Scientist: The surface this nanobody covers on thioredoxin domain-containing protein 17, from Rhabditomorpha, takes in one side of a helix and the neighbouring strands and loops.

The target sequence is: MREVIVEGYDAIRKELTSLSGQVFVLFTGSKVDGKSWCPDCVAAEPVIDSILHGNEGKSLDATFVTCYVGAREYWKDPACPFRTDKDFKLTCVPTLIEVGKKHKRLLDSQAKNASLVKDFFFEDN

The starting binder is: QLQLVESGGGLVQAGGSMRLSCAASRNIDDYIVGWHRQAPGKQRELVATIFAYLIEYADSVKGRFTISRDNTKNTVYLQMNSLKVEDTAVYYCAASDGFFGDPYWGQGTQVTVSS

The predicted pose of the binder on its target:
């Protein structure tokens, strides 16, 4: 997969507006000095990275976007645009979505399960 | 059901200009609207996108093409300037309701740029 990194709500909307084909988005807590405030995001990172950089992940003709949602205080605000956006409607991080597939999401602890992550990338529906 | 109808294609000399129109059967103000093109023997490619204030272009057309909309007519335009022979393709309009909506496609309009 092609890999892209964006920070913030405006950046992800701009990026998805320019992308075509199969697109996945991981919403994750932002890092300070290389360290995320989100323990579940930290736990999911090595699982997702291993699958992305494995043989199947490298060969998939898709784009994988990492979106940093911001600092913990920004994320916890009920008015956070990631929470209120009609498409994203995030309730937790990490959250993995596929663009164009409304009901296809991996939430929180699901994103650290290698079998669920593999199925998410490589199985249809 | 949303219907999209492209118009404005035809034959134009290289260096010329042309404006394509995509007329929608209902309001598409909140839709992601894109122009795509497919040259003979090539894959369909995204050319330009408009979504609210967001406008994006393929590198190959940046500075030459302009996407715009007239919300009073439910119409999105592609102004194509400084046309090149390699711009020859069928141009398609597509619209989707946000990032999860299935795209609706128009029938396409042929653009032929002669040297």
């Amino acid at each position: 997969m092609r890999e892209v990194i964006v920070e913030g709500y405006d950046a992800i909307r701009k990026e998805l507006t320019s992308l075509s084909g199969q697109v996945f988005v991981l919403f994750t807590g932002s890092k300070v000095d290389g360290k995320s405030w989100c323990p579940d995001c930290v736990a999911a990172e090595p699982v997702i990275d291993s699958i992305l950089h494995g043989n199947e992940g490298k060969s998939l003709d898709a784009t994988f976007v990492t979106c940093y949602v911001g600092a913990r205080e920004y994320w916890k605000d009920p008015a956070c645009p990631f929470r209120t956006d009609k498409d994203f409607k995030l309730t937790c991080v990490p959250t993995l979505i596929e663009v164009g597939k409304k009901h296809k999401r991996l939430l929180d602890s699901q994103a650290k399960n290698a079998s669920l992550v593999k199925d998410f990338f490589f199985e249809d529906n | 059901q949303l219907q999209l109808v492209e118009s404005g294609g035809g034959l134009v000399q290289a260096g010329g200009s042309m404006r394509l129109s995509c007329a929608a059967s209902r309001n598409i103000d909140d839709y992601i609207v894109g122009w795509h093109r497919q040259a003979p023997g090539k894959q369909r490619e995204l050319v330009a996108t408009i979504f609210a204030y967001l406008i994006e272009y393929a590198d190959s057309v940046k500075g030459r093409f302009t996407i715009s909309r007239d919300n009073t007519k439910n119409t999105v335009y592609l102004q194509m300037n400084s046309l090149k022979v390699e711009d020859t393709a069928v141009y398609y309009c597509a619209a989707s309701d946000g990032f999860f909506g299935d795209p609706y496609w128009g029938q396409g309009t042929q653009v032929t740029v002669s040297s």

Numbering runs sequentially along each chain, without an antibody scheme. What evidence do we have?

Colleague: Every structure and outcome here is predicted, and none comes from a binding measurement. Each design is compared with the parent sequence, the best binder up to that point.

Scientist: What do the binder substitutions F51W, L54D and F100E do together?

Colleague: In CDR2, Phe51 grazes target Arg13 and Thr17, and Leu54 rests on target Arg13 and Lys14. In CDR3, Phe100 meets target Asp87, Ile97 and Val99 through Lys102. The design ranks lower, with no reliable placement on the target. Putting charges at two hydrophobic contacts may be responsible, though the three effects cannot be separated.

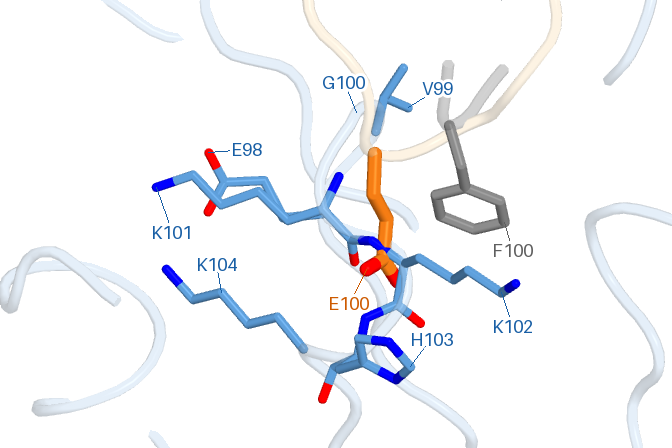
F100E is overlaid on the parent pose near target Glu98 through Lys104, with the old side chain gray, the new one orange and the target blue. The close-ups each come from a single predicted structure, whose polar contacts are dashed; the text follows the consensus of the predictions, so the two can differ.

Scientist: And F100P alone?

Colleague: This replaces the same ring beside target Ile97 and Val99. The modelled interface deteriorates, and the pose is uncertain. Proline probably cannot fill the space that phenylalanine occupies.

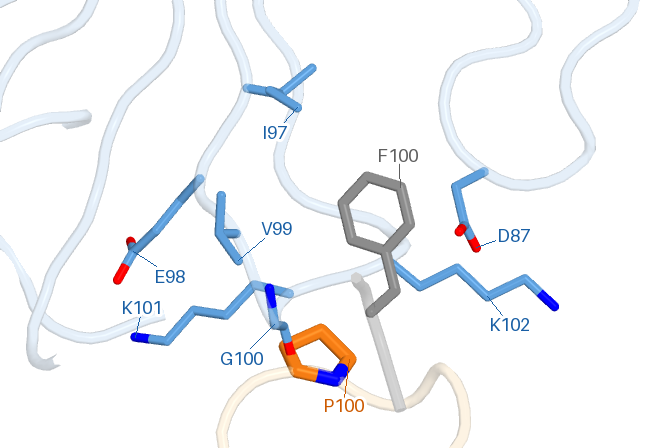
F100P is overlaid on the parent pose beside target Asp87 and Ile97 through Lys102.

Scientist: What about F51Y with D102E?

Colleague: Binder Phe51 only brushes the target helix, as Asp102 in CDR3 brushes target Gly100. This design ranks higher and becomes the parent sequence. Tyr51 hydrogen-bonds to target Asp87, while Glu102 stays peripheral. Binder Phe100 trades packing on target Gly100 and Lys101 for Phe88 and Glu98, and adds a backbone hydrogen bond with Lys101. The new hydroxyl is a plausible cause, although it is not tested alone.

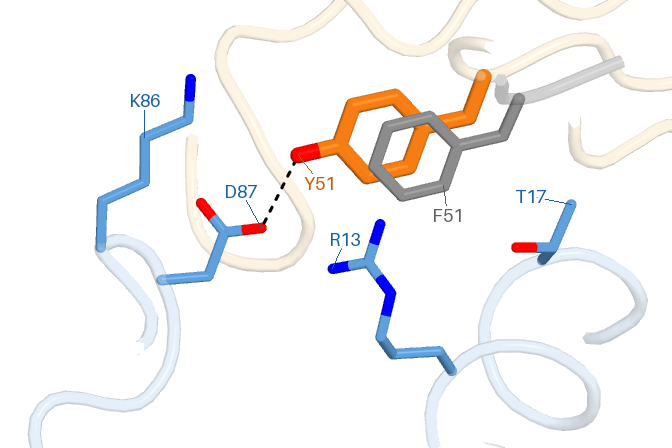
F51Y is shown with target Arg13, Thr17, Lys86 and Asp87.

Scientist: How do F100N and E102H fare?

Colleague: Binder Phe100 now lies against target residues including Phe88, Ile97 and Val99, and Glu102 skims target Gly100. The pair is predicted to weaken binding greatly, and no dependable pose emerges. Small, polar asparagine seems a poor partner for those hydrophobic side chains.

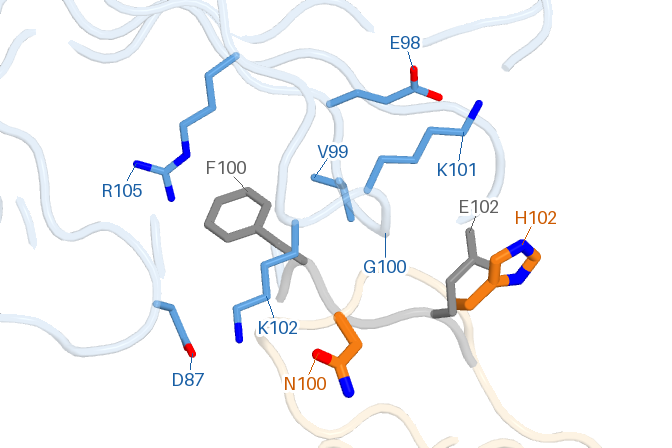
F100N and E102H are overlaid on the parent pose near target Asp87 and Glu98 through Lys102.

Scientist: What happens with Y51W and L54Y?

Colleague: Binder Tyr51 bonds to target Asp87, and Leu54 leans on target Arg13. The design ranks far lower, with its position unresolved. Tryptophan lacks the hydroxyl, and two larger side chains may crowd CDR2 against the target.

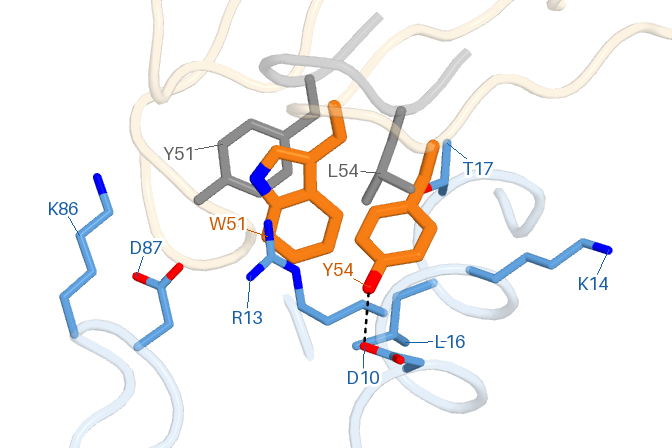
Y51W and L54Y appear with target Arg13, Lys14, Thr17 and Asp87.

Scientist: And I32L, E56N and E102D together?

Colleague: Ile32 in CDR1 has no consistent target contact. Glu56 in CDR2 forms a salt bridge with target Lys14 and lies against Thr17 and Ser18, while binder Glu102 hardly reaches target Gly100. The modelled interface improves, and all three carry forward. Asn56 keeps the packing without the salt bridge, Leu32 still lacks a steady contact, and Asp102 remains marginal. Binder Tyr51 gains packing against target Asp87, and Phe100 exchanges target Glu98 for Leu16, but binder Phe99 loses a backbone bond with target Gly100. The aromatic rings may sit better, though no single substitution can take the credit.

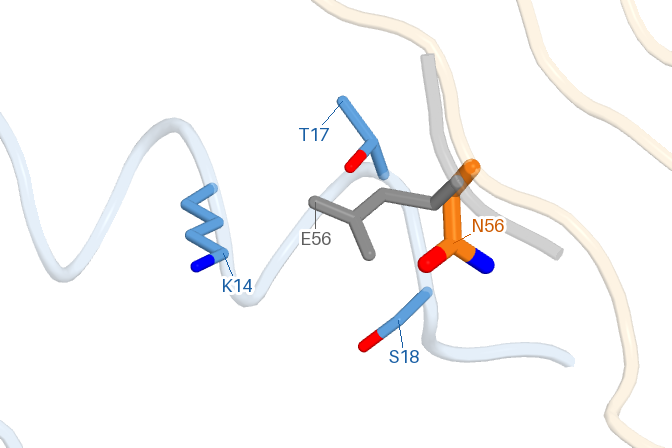
E56N is shown beside target Lys14, Thr17 and Ser18.

Scientist: What does F100P do in this parent sequence?

Colleague: Here binder Phe100 nestles among target Leu16, Phe27, Asp87, Phe88, Ile97 and Val99, and its backbone bonds to that of target Gly100 through Lys102. The design ranks far lower and has no trustworthy pose. Proline lacks both the aromatic ring and a backbone amide hydrogen, so it probably disrupts both kinds of contact.

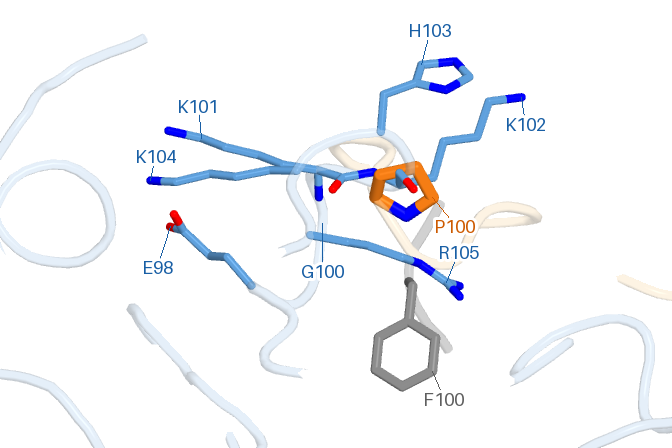
F100P is overlaid on the parent pose near target Glu98 and Gly100 through Arg105.

Scientist: What about G98R?

Colleague: Gly98 in CDR3 lightly touches target Lys86 and Asp87. The modelled interface deteriorates sharply, leaving no clear pose. This spot may have little room for a side chain, or the loop may need glycine's flexibility.

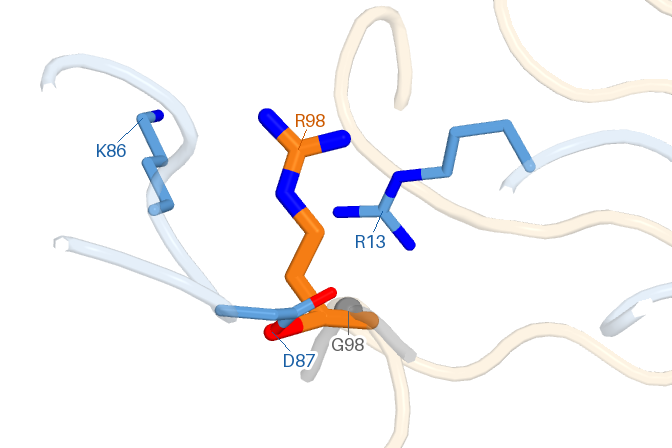
G98R appears with target Arg13, Lys86 and Asp87.

Scientist: And Y51H with G98K?

Colleague: Binder Tyr51 bonds to and packs against target Asp87, which binder Gly98 also grazes. Binding is predicted to weaken greatly, and the placement is uncertain. Histidine may not reach as far as tyrosine's hydroxyl, and lysine could pose the same problem as arginine.

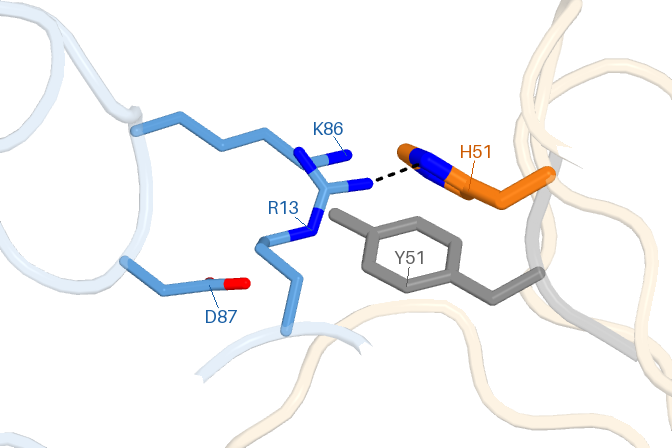
Y51H is shown with target Arg13, Lys86 and Asp87.

Scientist: How does D102K fare?

Colleague: Binder Asp102 makes only glancing contact with target Gly100, Lys101 and Lys102. The substitution is predicted to strengthen binding and joins the parent sequence. The new lysine just brushes target Gly100. Binder Phe100 gains packing against target Lys102, while framework Leu46 loses target Ser20. These contacts do not clearly explain why a positive charge helps near target lysines, so the effect may be indirect.

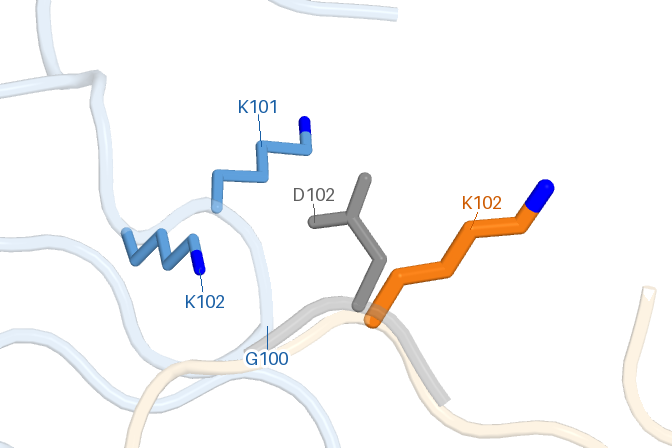
D102K appears beside target Gly100, Lys101 and Lys102.

Scientist: What happens with L54R?

Colleague: Binder Leu54 rests on target Arg13 and Thr17. This design ranks far lower. Arg54 still touches target Arg13, bringing two positive charges together, and binder Thr49 and Asn56 lose a hydrogen bond and packing, respectively, with target Thr17. Binder Leu46 shifts from target Ser18 to Thr17. Repulsion probably displaces CDR2 along the helix.

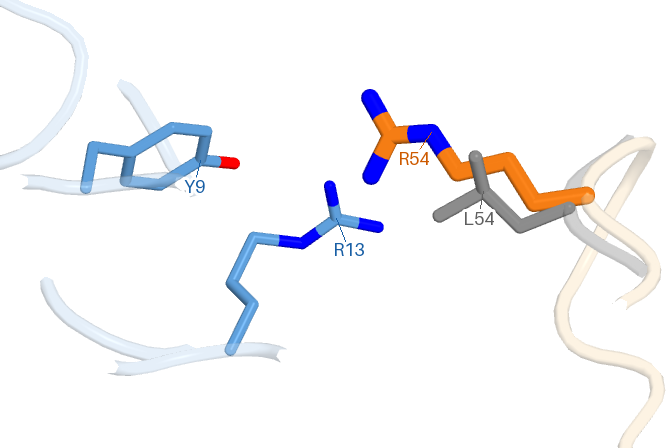
L54R is shown near target Tyr9 and Arg13, with the parent binder overlaid on the new pose.

Scientist: What about N56R with D97P?

Colleague: Binder Asn56 lies against target Thr17 and Ser18, and Asp97 in CDR3 skims target Lys86 and Lys102. The modelled interface deteriorates severely, with no reliable pose. Arginine may be unwelcome near target Lys14, or proline may distort CDR3.

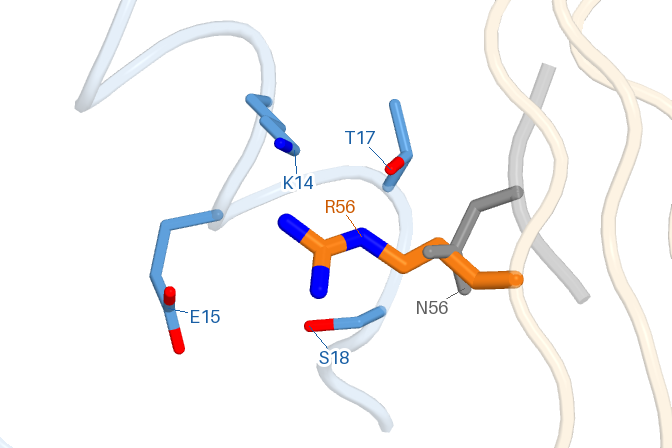
N56R appears with target Lys14, Glu15, Thr17 and Ser18.

Scientist: And L54G, N56E and K102D?

Colleague: Binder Leu54 and Asn56 together cover target Arg13, Thr17 and Ser18, while binder Lys102 grazes target Gly100. The design ranks far lower and cannot be placed with confidence. Glu56 and Asp102 both occur in earlier binders with defined poses, which casts suspicion on the loss of leucine's packing without isolating it.

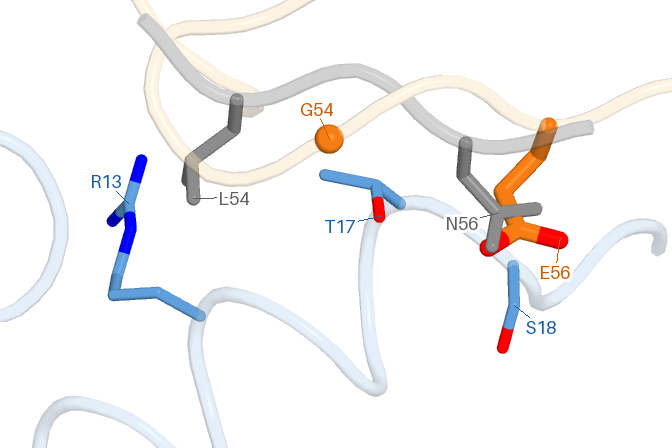
L54G and N56E are shown with target Arg13, Thr17 and Ser18.

Scientist: What do T49K, Y51F and F100P do?

Colleague: Thr49 in CDR2 bonds to the backbone of target Thr17, Tyr51 now bonds to target Lys86 and Asp87, and Phe100 occupies the target's hydrophobic patch. Together they are predicted to weaken binding greatly, and no clear pose remains. Two hydroxyls and an aromatic ring disappear at once, though F100P, already harmful alone, could be enough.

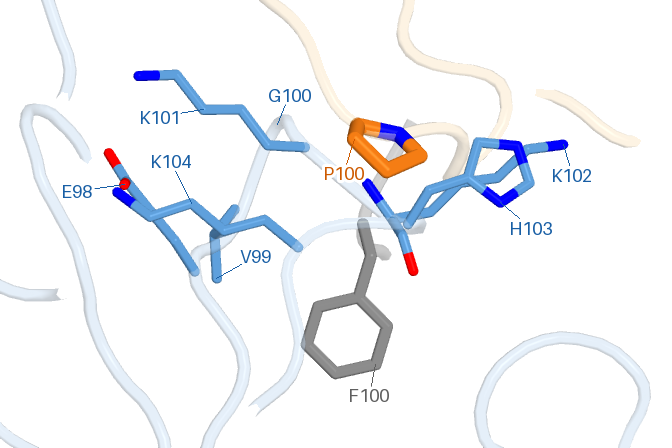
F100P is overlaid on the parent pose beside target Glu98 through Lys104.

Scientist: How about F99Y?

Colleague: Phe99 in CDR3 sits against target Arg13, Leu16, Asp87 and Phe88. The design ranks lower. Tyr99 keeps those partners and adds a hydrogen bond from its backbone to target Asp87, so the contacts do not explain the drop. Partly burying a hydroxyl might carry a cost.

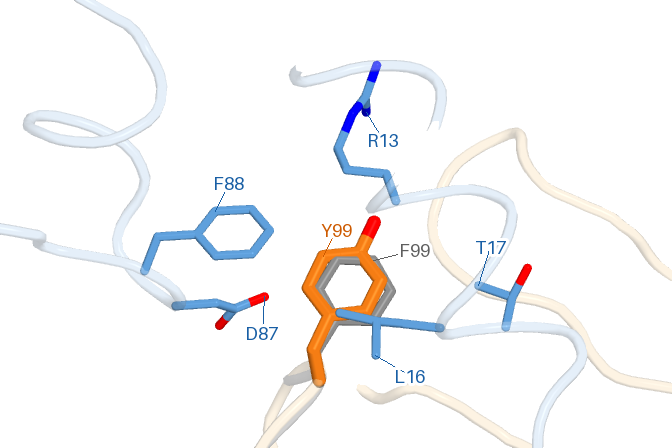
F99Y appears among target Arg13, Leu16, Thr17, Asp87 and Phe88.

Scientist: What happens with N56S, F99L and G101N?

Colleague: Binder Asn56 meets target Thr17 and Ser18, Phe99 has the partners just described, and Gly101 in CDR3 brushes target Gly100 and Lys102. The modelled interface deteriorates greatly. Ser56 hardly reaches target Thr17, and Asn101 has no steady partner. Leu99 trades target Arg13 for Val99 and gains backbone bonds to target Asp87 and Gly100. Binder Asp30 and Leu32 pick up contacts, but Tyr51 loses target Asp87, and Thr49 bonds to target Thr17 without holding its backbone. The binder seems to shift into a poorer fit despite the new contacts.

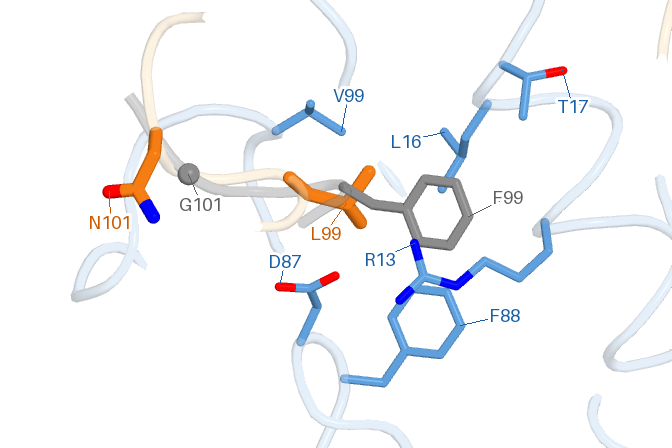
F99L and G101N are shown with target Arg13, Leu16, Asp87, Phe88 and Val99.

Scientist: And F100H with P103Y?

Colleague: Binder Phe100 fills the patch around target Phe27 and Ile97, while Pro103 in CDR3 skims target Gly100. This design ranks far lower, with an uncertain pose. Histidine may be too polar for the patch, and replacing proline could also reshape the loop.

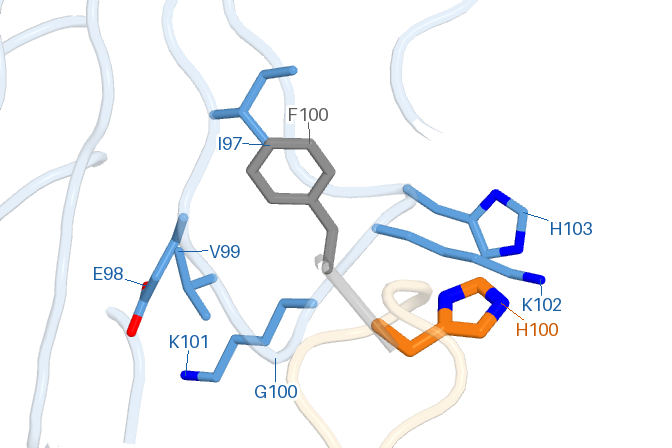
F100H is overlaid on the parent pose near target Ile97 through His103.

Scientist: What about N56Y, D97S and F100Y?

Colleague: Binder Asn56 rests on target Thr17 and Ser18, Asp97 grazes target Lys86 and Lys102, and Phe100 sits in the same patch. Binding is predicted to weaken greatly, with no dependable placement. The patch may not accept even an added hydroxyl, but the other substitutions could contribute.

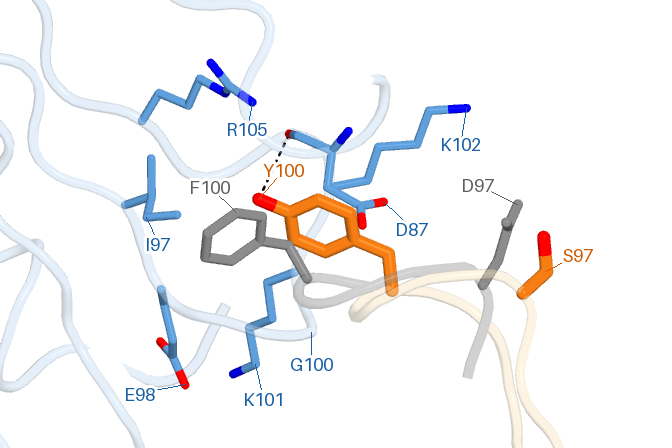
F100Y and D97S are overlaid on the parent pose near target Asp87, Ile97 and Gly100 through Lys102.

Scientist: Which design ranks highest overall?

Colleague: The one carrying I32L, F51Y, E56N and D102K. It ranks far higher than the start, and its interface is predicted with confidence.

Its sequence is: QLQLVESGGGLVQAGGSMRLSCAASRNIDDYLVGWHRQAPGKQRELVATIYAYLINYADSVKGRFTISRDNTKNTVYLQMNSLKVEDTAVYYCAASDGFFGKPYWGQGTQVTVSS

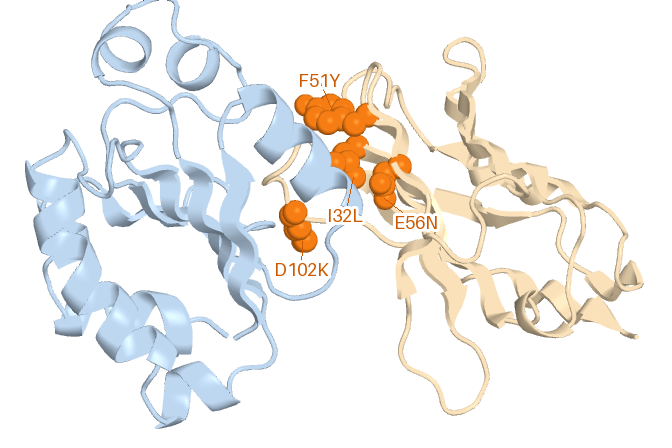
The whole complex has the target in pale blue and the binder in pale orange, with side chains that differ from the start as orange spheres.

Scientist: So what does this target want from a binder?

Colleague: The predictions favor two adjacent phenylalanines in CDR3. Phe99 lies against target Arg13, Leu16, Asp87 and Phe88. Phe100 covers the hydrophobic patch of target Leu16, Phe27, Phe88, Ile97 and Val99, while its backbone pairs with the target loop from Gly100 to Lys102.

In CDR2, they favor hydrogen bonds from Tyr51 to target Lys86 and Asp87 and from Thr49 to the backbone of target Thr17, with hydrophobic Leu54 and neutral Asn56 against the helix. Framework Leu46 adds packing on target Ser18. Lysine is preferred to aspartate at binder position 102, for unclear reasons.

The clearest things to avoid in the binder are proline at 100, tyrosine at 99, arginine in place of Gly98, and a positive charge at 54 beside target Arg13. Polar replacements at 100 also look unfavorable, although that evidence comes only from combined substitutions.